Q: The target is a DUF1540 domain-containing protein from Cellulomonas: MSTLAELPPVASCSVDGCSYNDHHSCHAAAITVGGTGDAQCATFIPLSAKGGLDKVVSHVGACQRQDCQHNAHLECGADSIRVGAGHDLADCLTFAPR

The starting binder is a nanobody, numbered sequentially along its chain: QVKLQESGGGLVQPGESLTLSCAVSVRTEIINLMGWYRQAPGKQREMVASIFENGSTNYLDSVKGRFTVSRDNTKNTVKLQMNSLKPEDTAIYYCNAIFLSLGSLSRYWGQGTQVTVSS

Folding the sequences together gives this model.
């Protein structure tokens, strides 16, 4: 019985200049997906300082995009997501309109 | 108030080159991310090229190898070298700057410069 839901991991992020990015892995504790045009990582930070948690692969903690077929209760139900350049720099590339 | 002013747009033939320049009213060292976006009629605005403070760059796949973004902090400018221009590169090109201010990210846009590649 699979009743425990794990939040989907960020499988990769190609935004090398984000403070949470290390070798295409996101080390933020969690991310929020939002945006009004493209679905975007709202946790993106372009500081020169690097941050995050060394042994953590980030996951999607919340998603504001109710127009995504993976969205249920403002959470993501995908198996994983990818973040990278779409029409903007830090897009959710797994976004799938209903 | 941060101001961004693009220049260098114009009408060119396919295969020709243009250099866009963006003059910034503040020191570019304090700007964490600068870049170029474009919007063609009837299309969504899209990121063309971006450059982080540390020199890391990202490019739209269709312009990789043809376009080069650079920043010159001594002149407070960001440039986009556009080579091998194609008709599909026709758009208004916008300069963009992002930096952390008062605990939040601030994003600023220029007014845009038209690039037209005749067919």
């Amino acid at each position: 019985m699979s009743t425990l839901a794990e939040l989907p991991p960020v499988a990769s992020c190609s935004v090398d200049g984000c403070s949470y990015n290390d070798h295409h892995s996101c080390h933020a504790a969690a991310i929020t997906v939002g945006g009004t045009g493209d679905a975007q990582c709202a946790t993106f930070i372009p500081l020169s300082a690097k941050g995050g948690l060394d042994k953590v692969v980030s996951h999607v903690g919340a998603c504001q995009r109710q127009d995504c077929q993976h969205n249920a209760h403002l959470e993501c139900g995908a198996d994983s997501i990818r973040v990278g350049a779409g029409h903007d720099l830090a897009d959710c590339l797994t976004f799938a309109p209903r | 108030q941060v101001k961004l002013q693009e220049s260098g747009g114009g009408l060119v033939q396919p295969g020709e080159s243009l250099t866009l320049s963006c003059a910034v009213s503040v020191r570019t060292e304090i700007i964490n991310l600068m870049g170029w976006y474009r919007q063609a009629p009837g299309k969504q605005r899209e990121m063309v090229a971006s450059i982080f403070e540390n020199g890391s760059t990202n490019y739209l796949d269709s312009v990789k190898g043809r376009f080069t973004v650079s920043r010159d902090n001594t002149k407070n400018t960001v440039k986009l070298q556009m080579n091998s221009l194609k008709p599909e590169d026709t758009a208004i090109y916008y300069c963009n700057a992002i930096f952390l201010s008062l605990g939040s990210l601030s994003r600023y846009w220029g007014q845009g410069t038209q690039v037209t590649v005749s067919s």

A: All structures and binding effects here are computational predictions, with no experimental measurements behind them.

Q: Binder S56, in CDR2, grazes target D16 and G17. Predict the consequence of S56Q for target engagement.

A: Probably much weaker engagement. No reliable bound arrangement emerges, so the starting design remains the incumbent. Glutamine is considerably longer than serine and may not fit so close to the target loop.

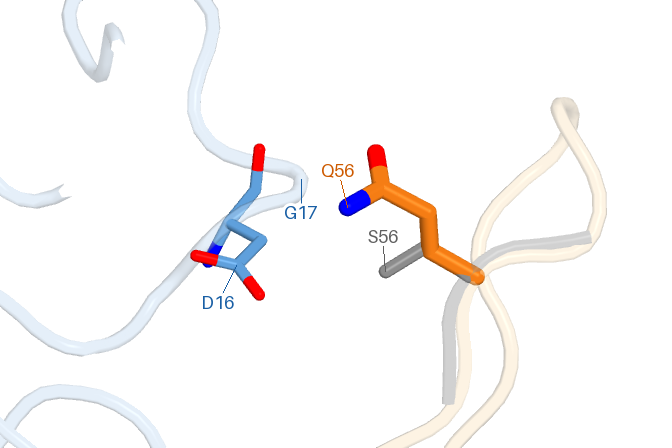
S56Q near target D16 and G17, overlaid on the earlier pose, with the old side chain gray, the new one orange and target residues blue. Here and below, any dashes link polar atoms that lie close in one sampled model; only those that persist from model to model count as bonds in the text.

Q: Binder N32 in CDR1 and L105 in CDR3 rest against target P46, and binder L100 against target L47. Are N32S, L100V and L105Q together an upgrade or a downgrade?

A: Neither; a predicted sideways move, and the incumbent stays. Binder S32 still meets P46, V100 touches both P46 and L47, and Q105 hydrogen-bonds to the backbone of target F44. Binder L33 also reaches P46. The new contacts may simply offset what the leucines supplied.

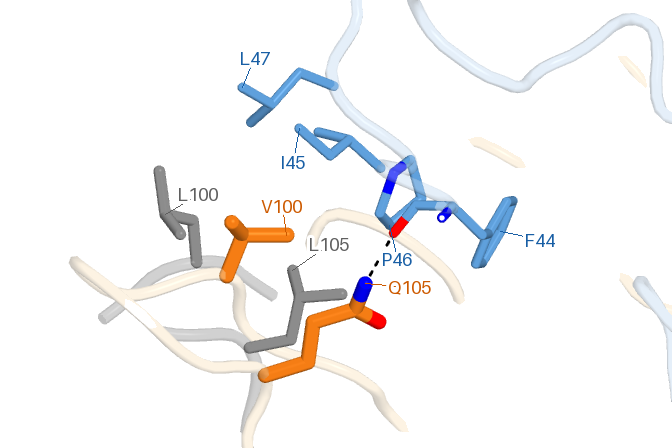
L105Q and L100V beside target F44, I45, P46 and L47.

Q: Binder N58, in CDR2, leans on target L89. If I drop N58F from the panel, would I miss a better binder?

A: No, it is predicted to bind about the same and is not kept. The ring touches target A85 as well as L89, and binder L33 reaches target P46, but the added contact brings no evident benefit.

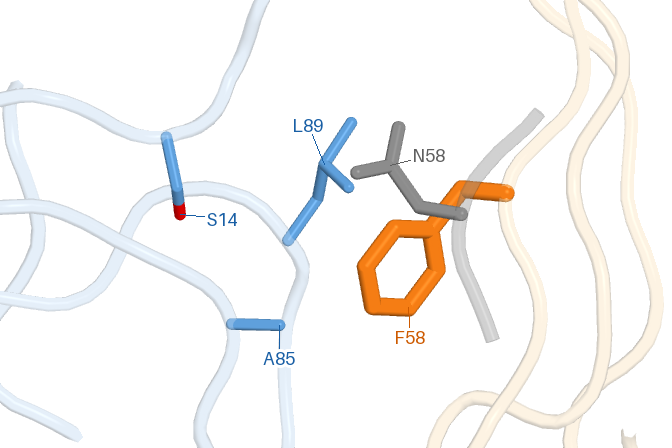
N58F with target S14, A85 and L89.

Q: Binder L33 lies against target F44 and L105 against P46, while binder R107 forms a salt bridge with target D88. Does combining L33I, L105Y and R107G weaken binding?

A: Yes, severely, by prediction: no dependable complex forms. Glycine cannot make the salt bridge, a plausible cause, though the altered branching at 33 or the larger ring at 105 could contribute.

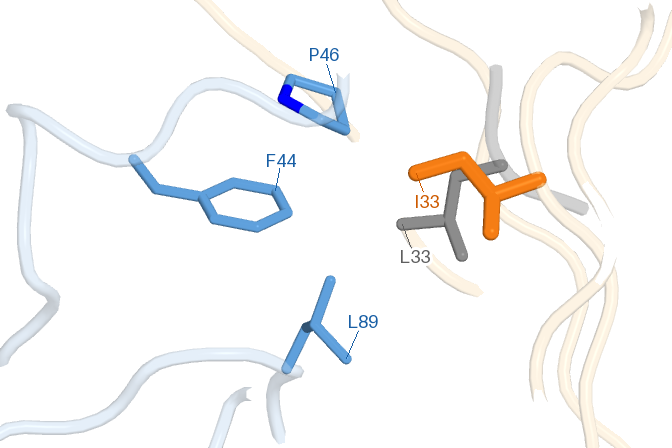
L33I near target F44, P46 and L89.

Q: Binder F52, in CDR2, nestles among target G17, F44, P46 and L89, and S56 skims D16 and G17. Would F52Q with S56Y tighten or loosen the grip?

A: Loosen it greatly, the prediction suggests, leaving no trustworthy pose. Glutamine is probably a poor substitute for a ring among nonpolar groups. But a longer side chain at 56 has already fared badly alone, so either change could be responsible.

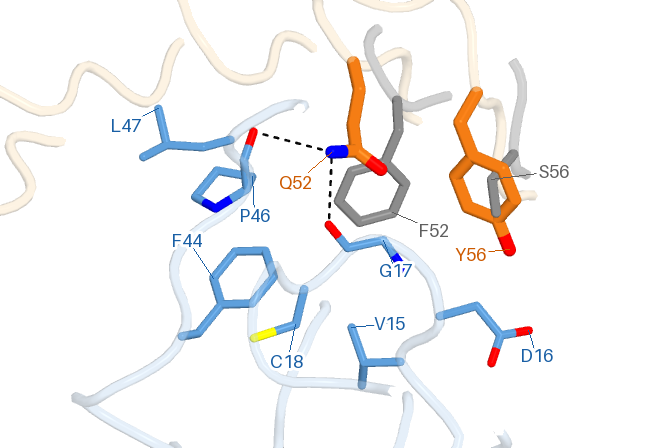
F52Q and S56Y beside target V15 to C18, F44, P46 and L47.

Q: Binder N32 contacts target P46, L33 contacts F44, and E53 just brushes S48. Does the N32W, L33F, E53N variant bind less well than the incumbent?

A: Yes, far less well in the prediction, with no settled placement. Neighboring aromatic side chains may crowd CDR1 against the target, although their effect cannot be separated from that of E53N.

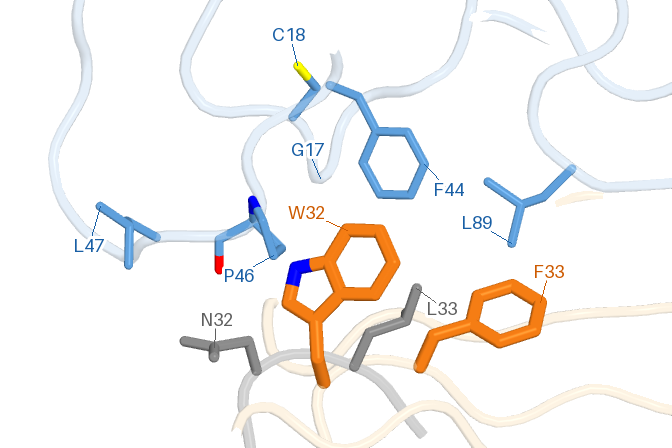
N32W and L33F near target G17, F44, P46, L47 and L89.

Q: Back to binder N58, which touches target L89. What does N58D do to engagement?

A: Probably little, so the incumbent stays. Aspartate has nearly the same shape and keeps the L89 contact. With both a charge and a ring tolerated, this position seems permissive.

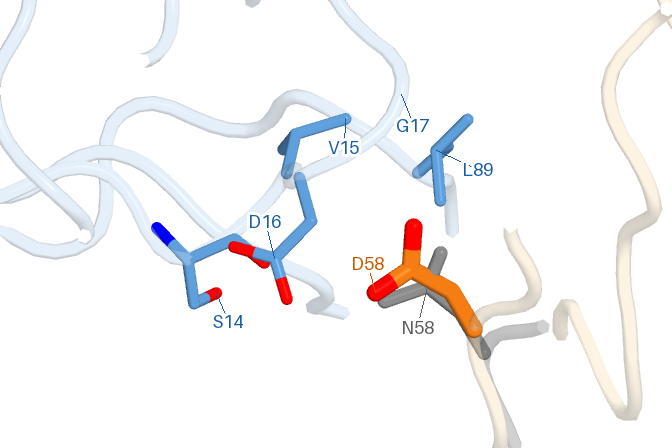
N58D with target S14 to G17 and L89.

Q: Binder S50, in CDR2, only just reaches target L89. Is S50I an upgrade or a downgrade?

A: A sideways move, as modelled, and it is not adopted. Isoleucine settles against L89, and binder L105 picks up target F44. The nonpolar pairing looks suitable, and the contacts do not explain why it gains nothing.

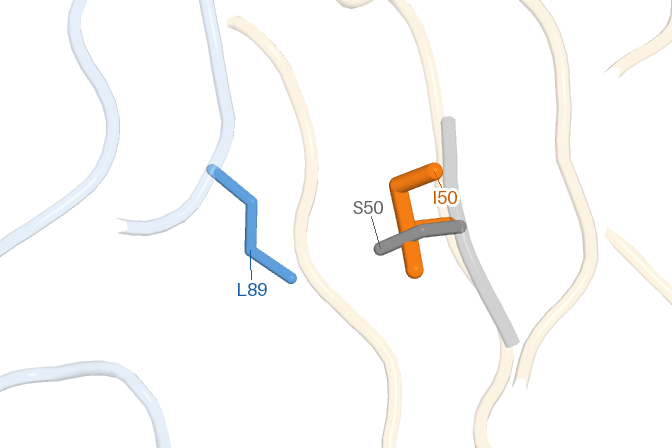
S50I next to target L89.

Q: Binder N32 meets target P46, and F52 sits among G17, F44, P46 and L89. Would dropping the N32R, F52N variant mean missing a better binder?

A: No, drop it; predicted binding falls sharply and no credible pose remains. Asparagine probably cannot fill the ring's space, and a long, charged arginine may sit badly beside the target proline.

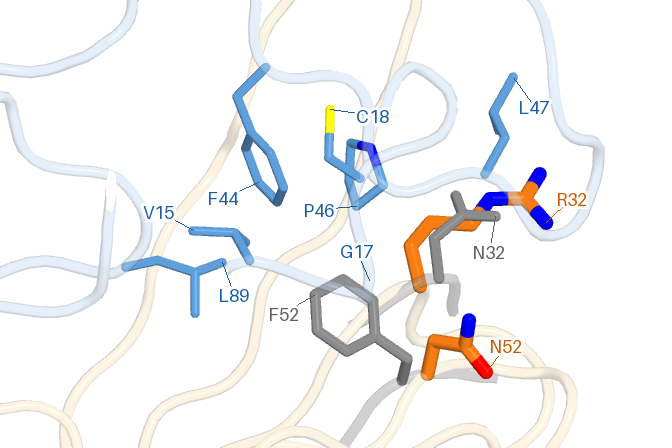
F52N and N32R near target G17, F44, P46, L47 and L89.

Q: At those same binder positions, N32Y adds a ring by target P46 while F52S removes the one by F44 and L89. Does that weaken binding?

A: Yes, it is predicted to weaken greatly, with no convincing complex. A ring at 32 apparently cannot stand in for the one at 52, and it may add crowding of its own.

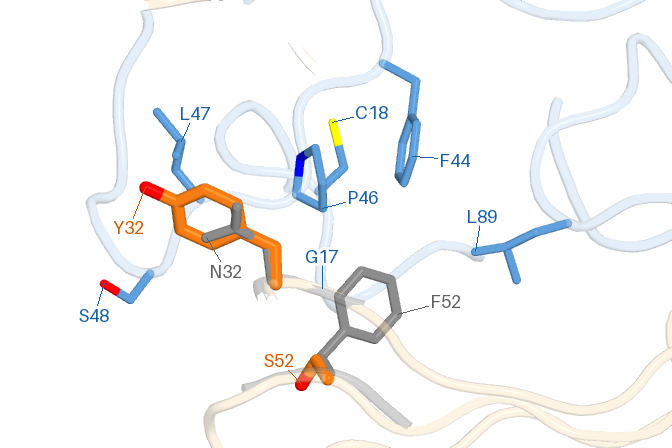
F52S and N32Y overlaid on the earlier pose, near target G17, F44, P46, L47 and L89.

Q: Consider N32F, S50Y and F52N. Binder N32 touches target P46, S50 grazes L89, and F52 contacts both, plus G17 and F44. Tighter or looser?

A: Much looser, as computed; the binder finds no reliable position. Aromatics nearby again fail to make up for losing F52, though no single change can be blamed.

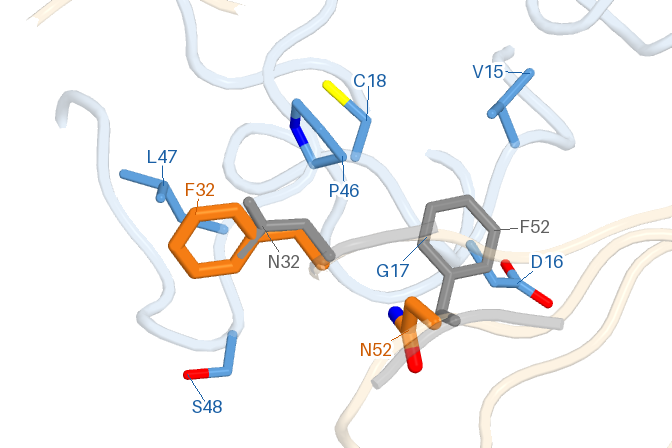
F52N and N32F beside target V15 to C18 and P46 to S48.

Q: Binder N32 and L105 both lie against target P46. Does the N32V, L105D variant bind less well than the incumbent?

A: Yes, far less well by prediction, without a dependable pose even though F52 is intact. Aspartate may bring an unpaired charge to a nonpolar surface, or branched valine may fit poorly at 32.

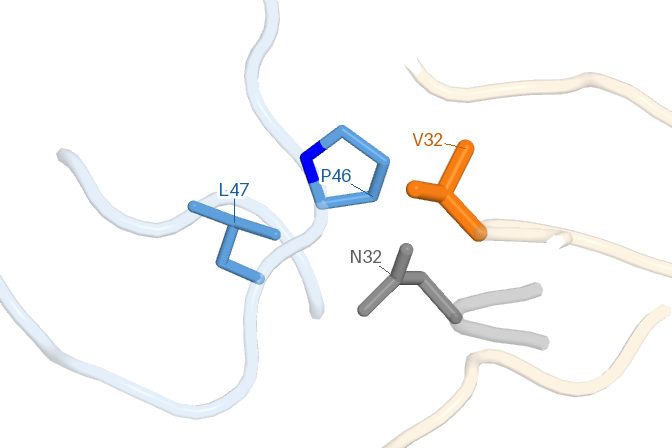
N32V beside target P46 and L47.

Q: In CDR1, binder E29 has no consistent target contact, and L33 rests on target F44. What do E29S and L33D do to engagement?

A: Probably weaker engagement, so the incumbent stands. Binder S29 still makes no lasting contact, while D33 loses F44 and only brushes target L89. A carboxylate near these nonpolar residues is the likelier cause, though it is not isolated.

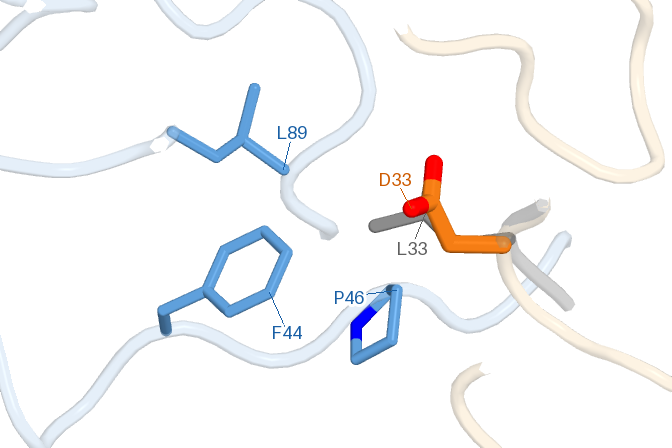
L33D near target F44, P46 and L89.

Q: Binder N32 touches target P46, L33 touches F44, and S56 skims D16 and G17. Are N32G, L33A and S56A together an upgrade or a downgrade?

A: A predicted upgrade, and this variant becomes the incumbent. Binder G32 only grazes target P46 and L47, A33 grazes P46 and L89, and A56 sits against D16. Binder E53 gains a hydrogen bond to the backbone of target S48, while binder N54 gains one to the backbone of D16 and also touches S48. Binder E46 loses target H87, and binder N58 loses its hold on L89. Smaller side chains may let CDR2 seat more closely, but the credit belongs to the set.

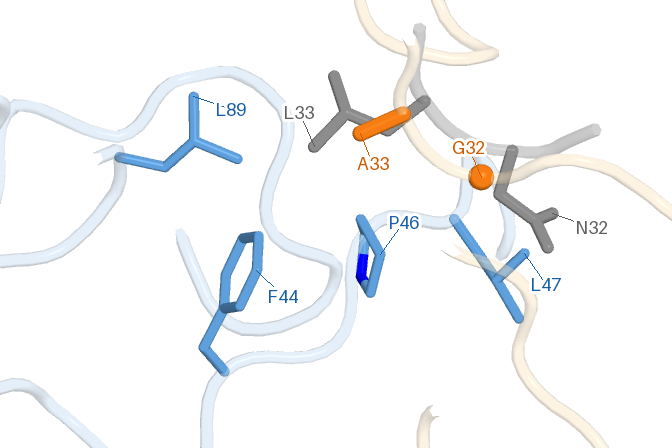
L33A and N32G with target F44, P46, L47 and L89.

Q: Binder E53 now lies against target S48, hydrogen-bonding to its side chain and backbone. Would skipping E53I mean missing a better binder?

A: Yes, keep it; predicted binding improves, making this the incumbent. Isoleucine gives up the hydrogen bonds but rests against target L47 and S48. Binder E46 regains target H87, while binder F52 loses P46 and N54 loses S48. Covering L47 is plausibly worth more than hydrogen bonds that water could also supply.

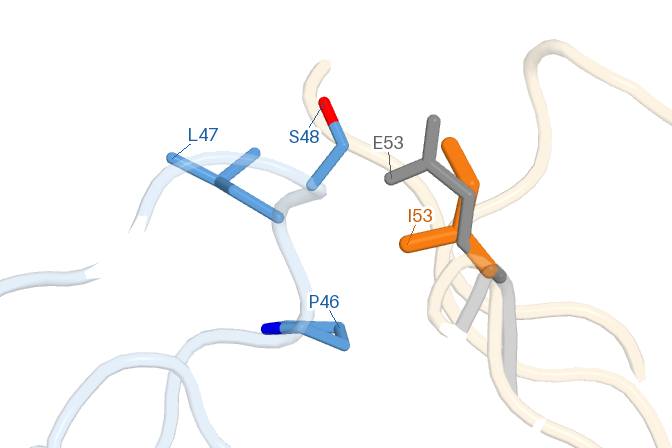
E53I beside target P46, L47 and S48.

Q: Binder A56 contacts target D16, N58 lightly touches S14, V15 and A85, and L105 lies against F44 and P46. Do A56T, N58H and L105V together weaken binding?

A: Yes, according to the prediction, so none is kept. Binder T56 still meets D16, and H58 touches V15 and hydrogen-bonds to the D16 backbone. Binder S50 gains target L89 and F52 regains P46, but V105 only skims F44. Lost nonpolar coverage at 105, or extra bulk at 56, may outweigh the gains.

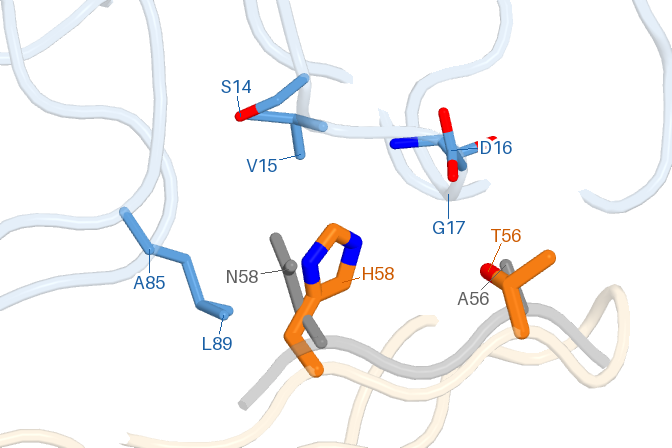
N58H and A56T with target S14 to G17, A85 and L89.

Q: Binder G32 grazes target P46, F52 contacts V15, G17, F44 and L89, and L105 contacts F44 and P46. Would G32F, F52M and L105M tighten or loosen the grip?

A: Loosen it drastically, as modelled, with no reliable complex. Methionine is nonpolar but lacks a flat, rigid face, which may matter at 52. Phenylalanine at 32 also fills space that glycine leaves open.

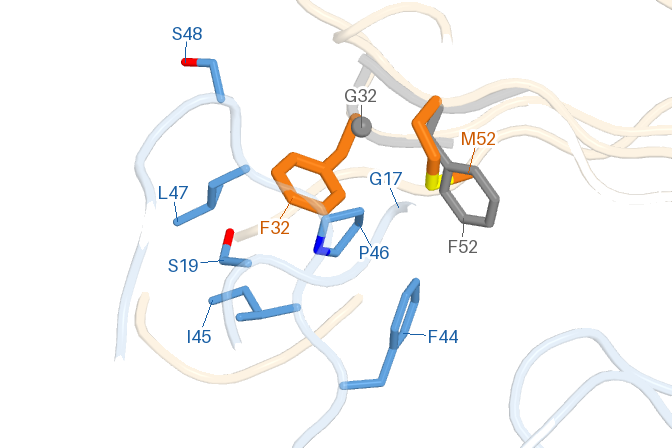
F52M and G32F overlaid on the earlier pose, near target G17, S19 and F44 to S48.

Q: In CDR3, binder F99 has no lasting target contact, and R107 pairs with target D88. Does the F99K, R107Q variant bind less well than the incumbent?

A: Yes, less well by prediction. Neither new residue engages the target consistently. Besides the salt bridge, binder Y37 loses its hydrogen bond and contact with D88, and binder E46 loses target H87. Arginine probably helps secure this whole patch, although F99K may contribute indirectly.

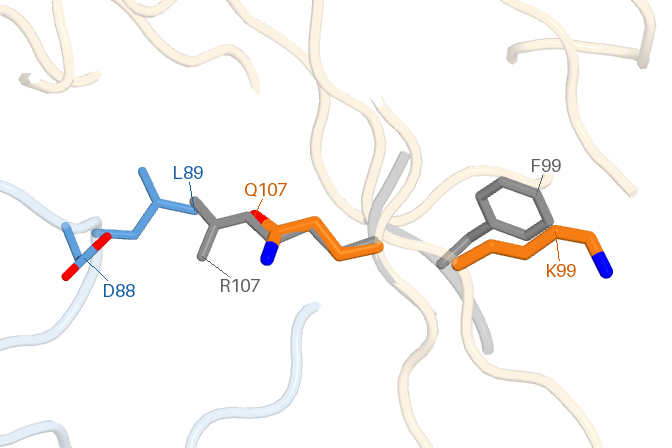
R107Q and F99K near target D88 and L89.

Q: Binder N58 brushes target S14, V15 and A85, while L100 no longer has a regular target contact. Predict the consequence of N58P with L100A.

A: Probably stronger engagement, and both are carried forward. Binder A100 fits against target I45 and L47, while P58 just reaches L89. Binder F52 trades target V15 for P46, binder M47 loses D88, and L105 loses P46. Alanine may let CDR3 approach more closely, and proline may stiffen the end of CDR2, but their effects are not separated.

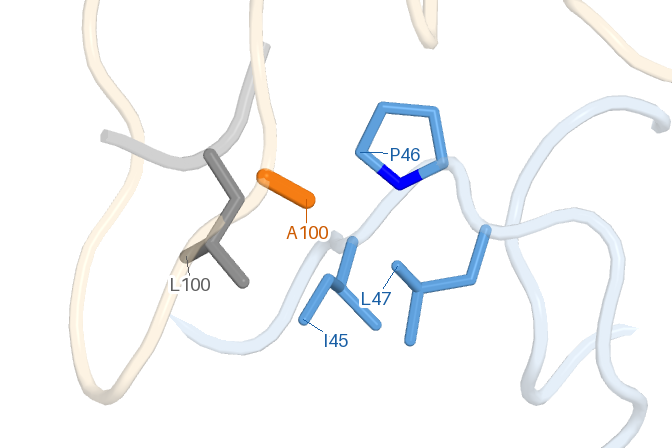
L100A beside target I45, P46 and L47.

Q: Which design is best overall?

A: The one carrying N32G, L33A, E53I, S56A, N58P and L100A, predicted to bind far better than the start, with a confidently modelled interface: QVKLQESGGGLVQPGESLTLSCAVSVRTEIIGAMGWYRQAPGKQREMVASIFINGATPYLDSVKGRFTVSRDNTKNTVKLQMNSLKPEDTAIYYCNAIFASLGSLSRYWGQGTQVTVSS

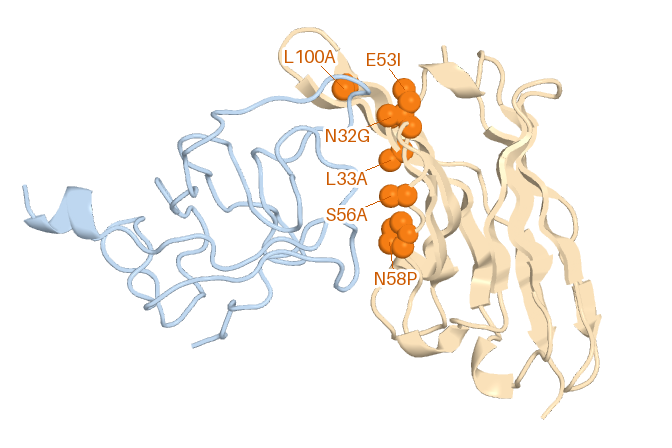
The whole final complex, with the target pale blue, the binder pale orange and side chains that differ from the start as orange spheres.

Q: What does this target want from a binder?

A: The predictions favor a close, largely nonpolar fit against its loops. Binder F52 sits among target G17, F44, P46 and L89, and every variant replacing it fares far worse, though always alongside other changes. Binder I53 covers target L47 and S48 and is the only improvement shown in isolation. Binder L105 supplies nonpolar contact with target F44 and I45.

Around these, small side chains are favored: glycine at binder 32 and alanine at 33, 56 and 100, with the alanines meeting target P46, D16 and I45/L47 respectively. Positions 50 and 58 are more tolerant, and simply adding nonpolar contact there gains nothing.

The polar anchors appear worth keeping. Binder R107 forms a salt bridge with target D88, and framework Y37 hydrogen-bonds to the same residue. Binder Q44 hydrogen-bonds to target D38, binder M47 pairs backbone to backbone with target H87, and binder N54 bonds to the backbone of target D16.

The predictions argue against long side chains at binder 56 and, less directly because the changes come in combination, against bulk at 32 or 33, aspartate at 33 or 105, and giving up the ring at 52 or the positive charge at 107.